# A nanobody against a Paenibacillus lyase-family enzyme

The target was a Paenibacillus enzyme of the catechol 2,3-dioxygenase-like lactoylglutathione lyase family, or possibly one domain of it. The site combined a helical face with neighbouring loops.

Target sequence: MNQMGSAAIVTSYIYIPVSDANRSGAWYAKHLGFQWNPELGQNIELRTTTGVWMFMRTDYPLPSAEDTARRPVFGLQVSDIQALHQSLQEQGQQVSAITEDEGGSIFVLTDPDGNQIEIWGGWPNLR

Starting nanobody: QVQLVESGGGLVQPGRSLRLSCAASGYTDDILYMAWYRQAPGKQRELVASIFFDDSTKYADSVKGRFTISRDNGKNTVYLQMNSLKPEDTAVYYCNVDATDYWGQGTQVTVSS

Structure prediction before any mutation:
Amino acid sequence: MNQMGSAAIVTSYIYIPVSDANRSGAWYAKHLGFQWNPELGQNIELRTTTGVWMFMRTDYPLPSAEDTARRPVFGLQVSDIQALHQSLQEQGQQVSAITEDEGGSIFVLTDPDGNQIEIWGGWPNLR
Amino acid sequence: QVQLVESGGGLVQPGRSLRLSCAASGYTDDILYMAWYRQAPGKQRELVASIFFDDSTKYADSVKGRFTISRDNGKNTVYLQMNSLKPEDTAVYYCNVDATDYWGQGTQVTVSS
Repeated sequence: MNQMGSAAIVTSYIYIPVSDANRSGAWYAKHLGFQWNPELGQNIELRTTTGVWMFMRTDYPLPSAEDTARRPVFGLQVSDIQALHQSLQEQGQQVSAITEDEGGSIFVLTDPDGNQIEIWGGWPNLR
Repeated sequence: QVQLVESGGGLVQPGRSLRLSCAASGYTDDILYMAWYRQAPGKQRELVASIFFDDSTKYADSVKGRFTISRDNGKNTVYLQMNSLKPEDTAVYYCNVDATDYWGQGTQVTVSS
């Protein structure tokens, strides 16, 4: 199979609006295992162990609680959705109930600034 | 119900040392990080030092090499060891937990000959 021509996609990244990069960086590192270097300054990089990059932005508008059409900013597939949900609940974090359908299990996690993250357990035992 | 109580400030001569303490009480969640801020008259509050849940630290350039932040193991108490104090360090020092809007009264540090 040939590669995609001369304009191959190299990687992806996500911006998240935050009010304080130290609080949010520590929060994502502690609760979701993101790698974070607090010495980096304004576009503070977060990485998962699988290489997805997130950049915290203090110059973007924060999510509004009045926006009833809010959607998750991004999603994370996790290896054990039940264990993560229980751990987050025990730590007092804002999580929805787990819901299930043909696409698997999901719940919504809300970060300290109101950003919603979809947590997904992966495709059911399918193929 | 969260309280932050700073102590250990005082009047000292340049070149001397002080050790500040901050006790956080009424806080029931795990703390992500603790920090010291300072505010001189007519200036904005500025971050001085932070210590994170994994014991990593961060310092303002103006205090690197002179100040050391530390905490009790597993406790909600943070310290600031301030060595080689300069008149420019004169300020009210505040601790903060997780960048919240809760602030204590602070502790005054005055460095004067």

Numbering runs sequentially along each chain, without an antibody scheme. All structures and effects came from computation, and none from experiment. Each trial mutated the parent sequence, meaning the best nanobody so far.

## CDR1 and CDR2 on the helical face

The first trial put isoleucine in place of Leu32 and lysine in place of Phe52, and it underperformed in silico. Leu32 had rested on target Ala26, Trp27 and Lys30, and Phe52 on target Asn22, Trp36 and Pro38. No reliable pose emerged, perhaps because branching or charge disturbed this packing.

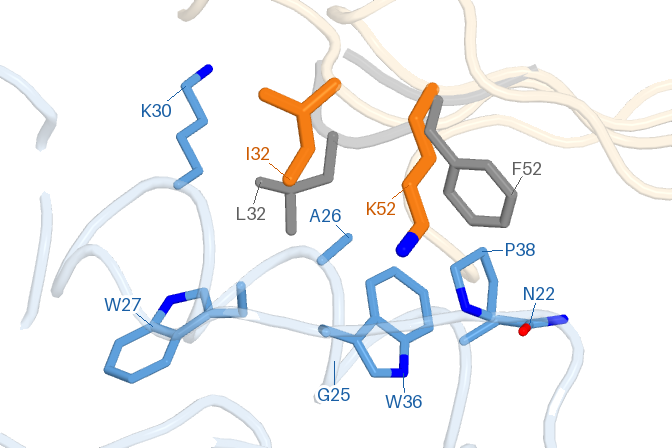
Ile32 and Lys52 (orange) overlaid on the parent pose, with old side chains in gray and target residues, including Trp27 and Trp36, in blue. Here and below, any dashes link polar atoms that lie close in one sampled model; the discussion ignores those that don't recur across predictions.

Tyrosine in place of Asp30, histidine in place of Tyr33 and tyrosine in place of Phe52 were together expected to hurt. Asp30 had formed a salt bridge with target Lys30, which tyrosine cannot do, and Tyr33 had lain against target Asn22 and Arg23. The variant's placement was uncertain.

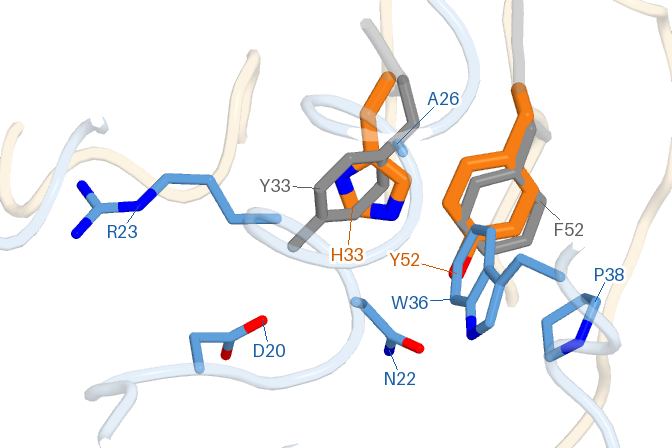
Tyr52 and His33 overlaid on the parent pose near target Asn22, Arg23 and Trp36.

Glutamine in place of Ile31 outperformed the parent in silico and was carried forward. Both residues only grazed target Lys30, so the benefit seemed indirect. The nanobody's Asp30 exchanged its salt bridge for a backbone hydrogen bond to that lysine and gained a hydrogen bond to target Gln93. Target Arg23 met the nanobody's Leu32 and lost Ala99.

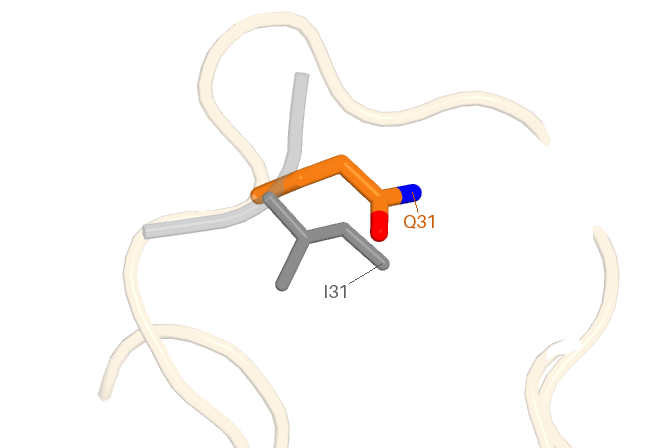
Glutamine in place of Ile31, with no target residue close enough to draw.

## The edges of the site

Serine in place of Asp98 was expected to reduce affinity greatly. The aspartate had only brushed target Arg23, yet the variant found no dependable pose. Its negative charge may have complemented the arginine or supported CDR3.

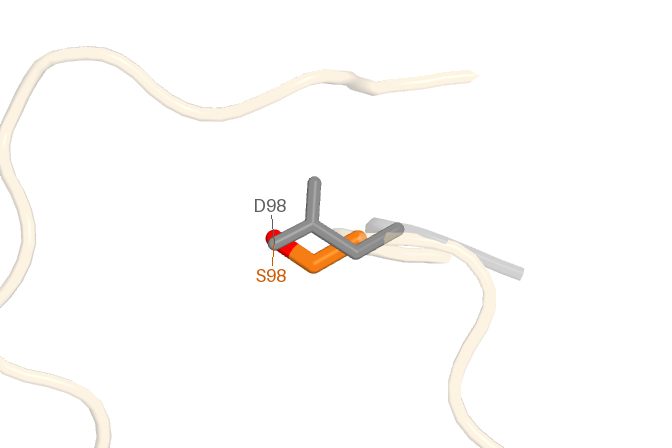
Ser98 overlaid on the parent pose, with no target residue close enough to draw.

A trial with tyrosine in place of Asp29, leucine in place of Phe52 and threonine in place of Ser56 underperformed badly in silico, without a trustworthy pose. Asp29 and Ser56 had hardly reached the target, whereas Phe52 had spanned helix and loop. Losing its ring was a plausible, unproven cause.

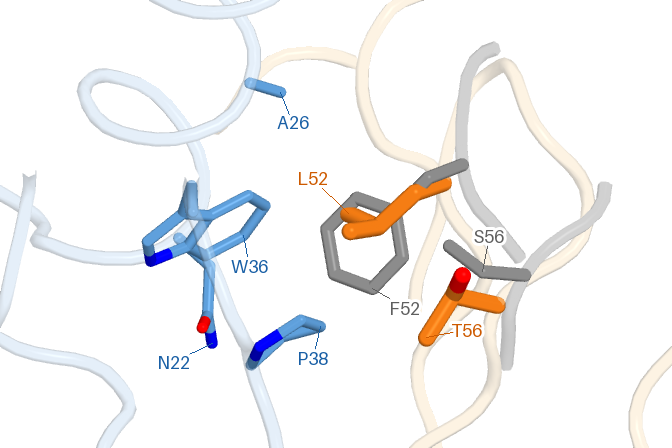
Leu52 and Thr56 with target Asn22, Ala26, Trp36 and Pro38.

Asparagine in place of Asp29, with tryptophan in place of Ser56, was expected to hurt. Position 29 lost its faint contact with target Gln91 and Gly92. Trp56 lay against target Pro38 and Glu39, and the nanobody's Lys58 also reached Glu39, so the added packing left the result unexplained.

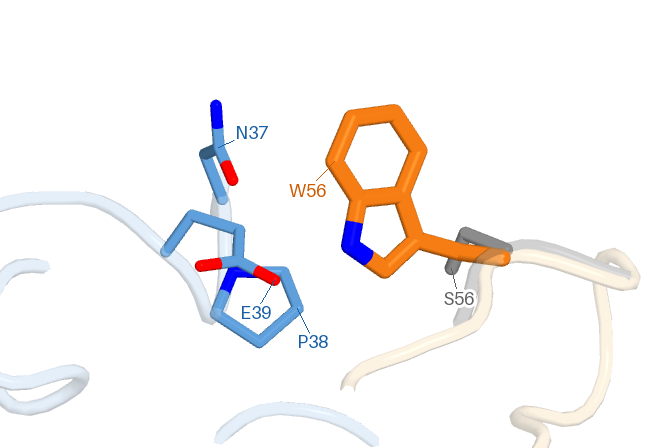
Trp56 beside target Asn37, Pro38 and Glu39.

## CDR2 between helix and loop

Proline in place of Phe53 was expected to hurt severely, and the complex could not be modelled with confidence. The phenyl ring had covered target Ala26, Ala29 and Lys30. Proline probably sacrificed that coverage while constraining the loop's backbone.

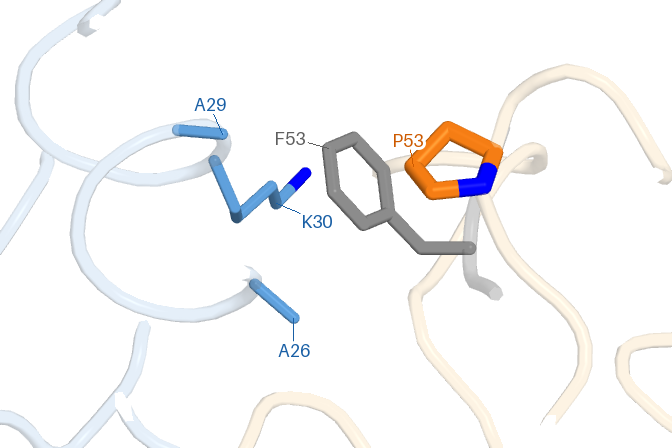
Pro53 facing target Ala26, Ala29 and Lys30.

Tryptophan in place of Phe53, arginine in place of Ser56 and valine in place of Lys58 were expected to enhance affinity greatly, and this variant became the parent. Trp53 covered the same helical patch with a larger ring, likely well suited to the exposed alanine methyls. Arg56 hydrogen-bonded to the backbone of target Trp36 and leaned on target Pro38, which Val58 contacted as lysine had. No mutation could be credited alone.

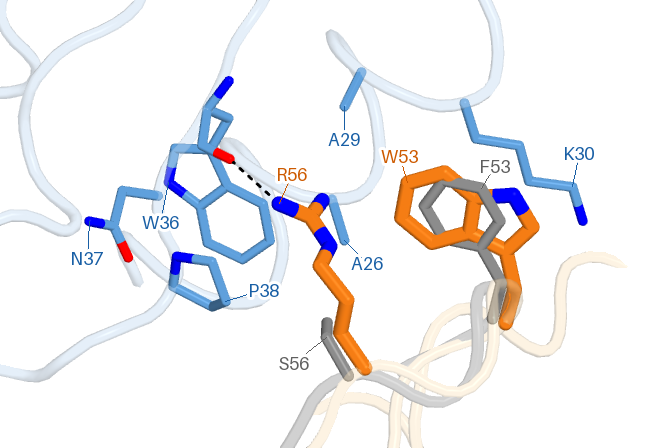
Trp53 and Arg56 with target Ala26, Ala29, Lys30, Trp36 and Pro38.

## CDR1 and the neighbouring loops

With leucine in place of Asp29, the nanobody underperformed markedly in silico and lacked a credible pose. Asp29 had merely skimmed target Gln91, so contacts explained little. The aspartate may have helped shape CDR1.

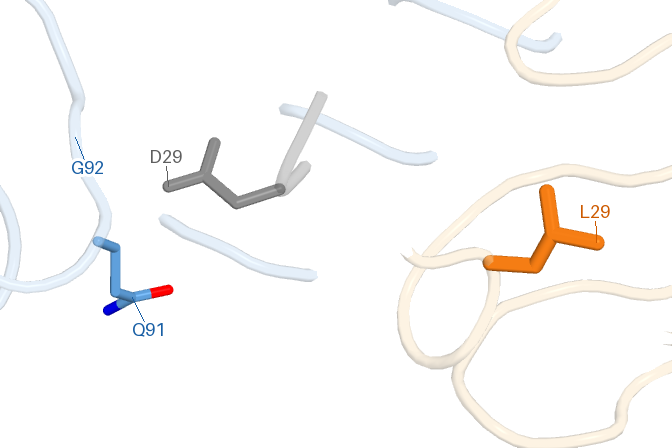
Leu29 overlaid on the parent pose near target Gln91 and Gly92.

Serine in place of Tyr33, valine in place of Arg56 and tryptophan in place of Ala99 were expected to reduce affinity sharply. Tyr33 had hydrogen-bonded to target Asp20, and Ala99 had nestled against it. The pose was unresolved, but serine lacked tyrosine's reach, valine could not reproduce Arg56's side-chain hydrogen bonding, and tryptophan risked crowding.

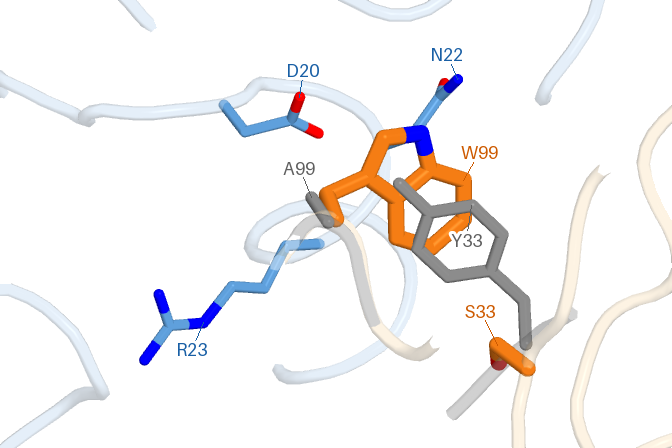
Trp99 and Ser33 overlaid on the parent pose near target Asp20, Asn22 and Arg23.

Another trial combined histidine in place of Tyr33, leucine in place of Phe52 and leucine in place of Val58, and underperformed heavily in silico. No firm pose resulted. Smaller replacements for the aromatic residues flanking target Asn22 may have loosened the fit, though the change beside target Pro38 could also have contributed.

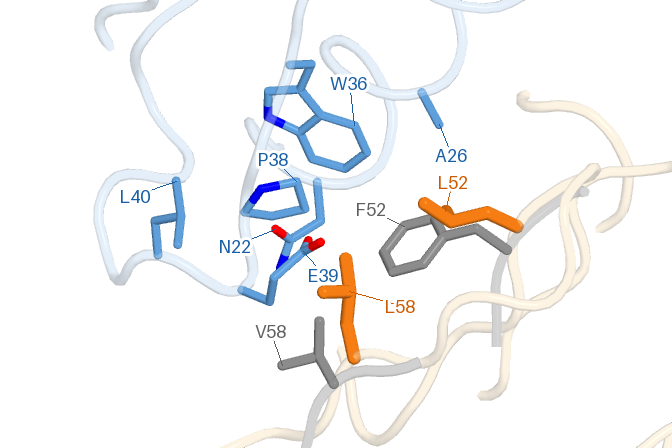
Leu52 and Leu58 with target Asn22, Trp36, Pro38 and Leu40.

Tyrosine in place of Leu32, methionine in place of Tyr33 and glutamine in place of Arg56 were expected to hurt considerably, leaving the pose in doubt. Leu32 had fitted among target Arg23, Ala26, Trp27 and Lys30, where a ring may have been too bulky. Methionine also lacked a hydroxyl for target Asp20.

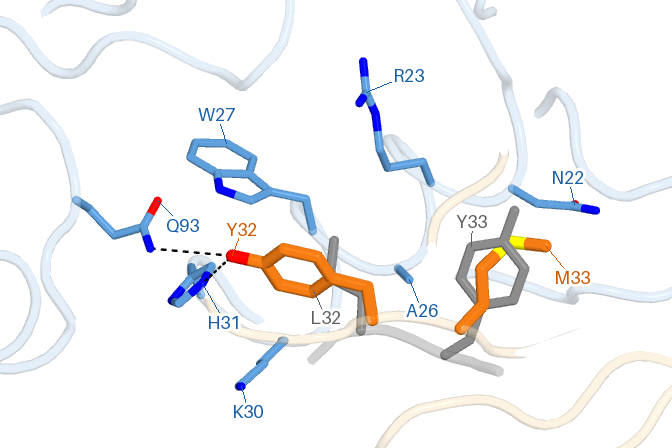
Tyr32 and Met33 with target Asn22, Arg23, Ala26, Trp27 and Lys30.

## CDR3 and the helix contacts

Isoleucine in place of Ala99 underperformed by a wide margin in silico. Both residues sat against target Asp20, so no lost contact explained this. A larger hydrophobic group may have crowded the carboxylate or shielded it from water.

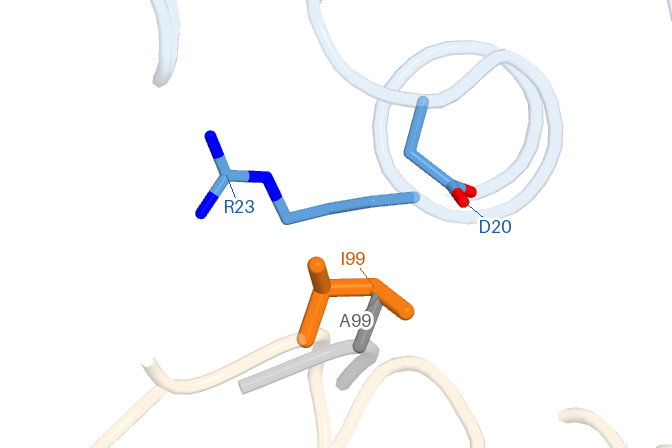
Ile99 beside target Asp20 and Arg23.

Arginine in place of Asp98 was expected to reduce affinity substantially and yielded no convincing pose. Repulsion from nearby target Arg23 was possible, but neutral serine had also fared poorly, suggesting that the aspartate itself mattered.

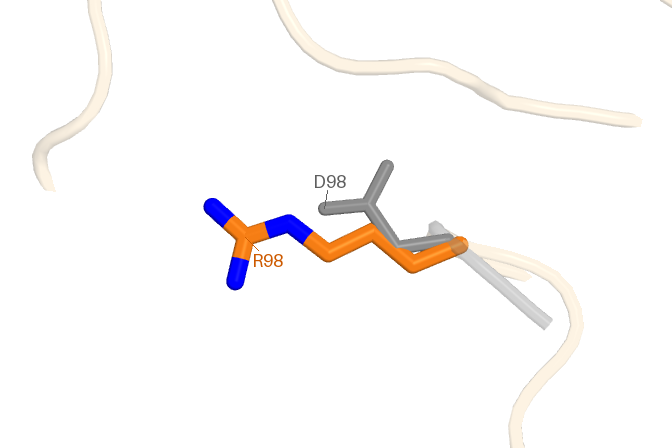
Arg98 overlaid on the parent pose, with no target residue close enough to draw.

Leucine in place of Phe52, phenylalanine in place of Trp53 and alanine in place of Val58 were expected to hurt greatly. Both positions 52 and 53 lost target Ala26, and position 52 also lost target Asn22, while Ala58 retained target Pro38. The nanobody's Tyr33 gained a hydrogen bond to Asn22, but its Asp30 lost those to target Lys30 and His31, and its Leu32 left target Arg23. The smaller side chains apparently loosened the hold on the helix.

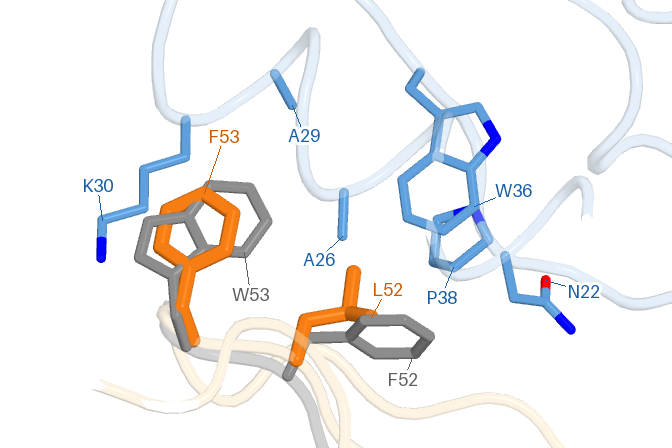
Leu52 and Phe53 with target Asn22, Ala26, Ala29, Lys30 and Trp36.

Proline in place of Leu32 strongly underperformed in silico, with no reliable placement. It probably could not fill leucine's space against target Ala26 and Trp27, and may have distorted CDR1.

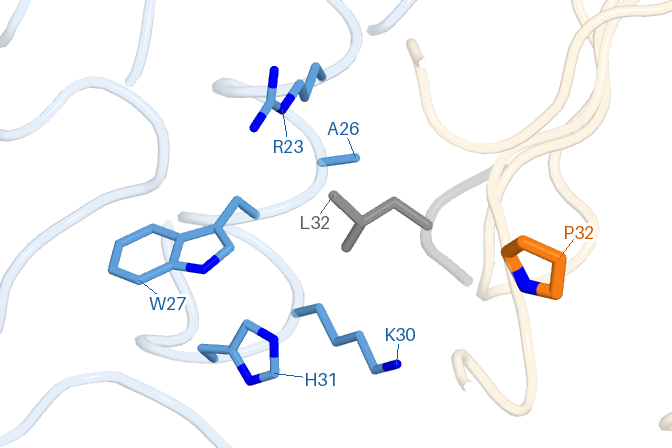
Pro32 overlaid on the parent pose near target Arg23, Ala26, Trp27 and Lys30.

Glycine in place of Ala99, with serine in place of Thr100, was expected to help, and both were kept. Gly99 only grazed target Asp20, and position 100 made no lasting contact before or after. The nanobody's Asp98 now settled against target Arg23, although its Asp30 lost the backbone hydrogen bond to target Lys30 and its Phe52 left target Ala26. A less bulky CDR3 may have seated more easily.

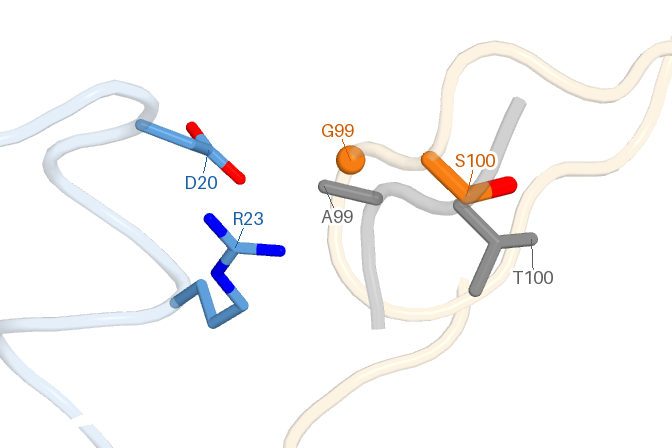
Gly99 and Ser100 with target Asp20 and Arg23.

## The assembled interface

That variant was the best overall. It carried Gln31, Trp53, Arg56, Val58, Gly99 and Ser100, and far outperformed the starting nanobody in silico, with a confidently predicted interface.

Final nanobody: QVQLVESGGGLVQPGRSLRLSCAASGYTDDQLYMAWYRQAPGKQRELVASIFWDDRTVYADSVKGRFTISRDNGKNTVYLQMNSLKPEDTAVYYCNVDGSDYWGQGTQVTVSS

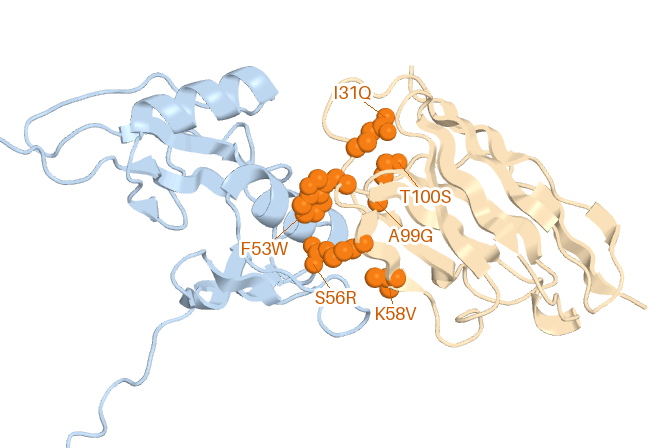
The final complex, with the target pale blue, the nanobody pale orange and side chains differing from the start as orange spheres.

On the target helix, the predictions favored the nanobody's Leu32 against Ala26 and Trp27, and its Trp53 over Ala26, Ala29 and Lys30. They retained the acidic Asp30, whose final partners were target Lys30, through a salt bridge, and His31 and Gln93, through hydrogen bonds. Polar Gln31 was preferred to isoleucine beside it.

At the target loops, they favored Tyr33 bonding to Asp20, aromatic Phe52 against Trp36 and Pro38, and Arg56 reaching the Trp36 backbone. The nanobody's Val58 and framework Leu47 supplied nonpolar contact with target Leu40, while framework Lys64 paired with target Glu39.

The predictions argued against proline at nanobody positions 32 and 53, bulk at 99, and replacing Asp29 or Asp98, however light their contacts. Replacements for Tyr33 or Phe52 also looked best avoided, although these were tested only alongside other mutations.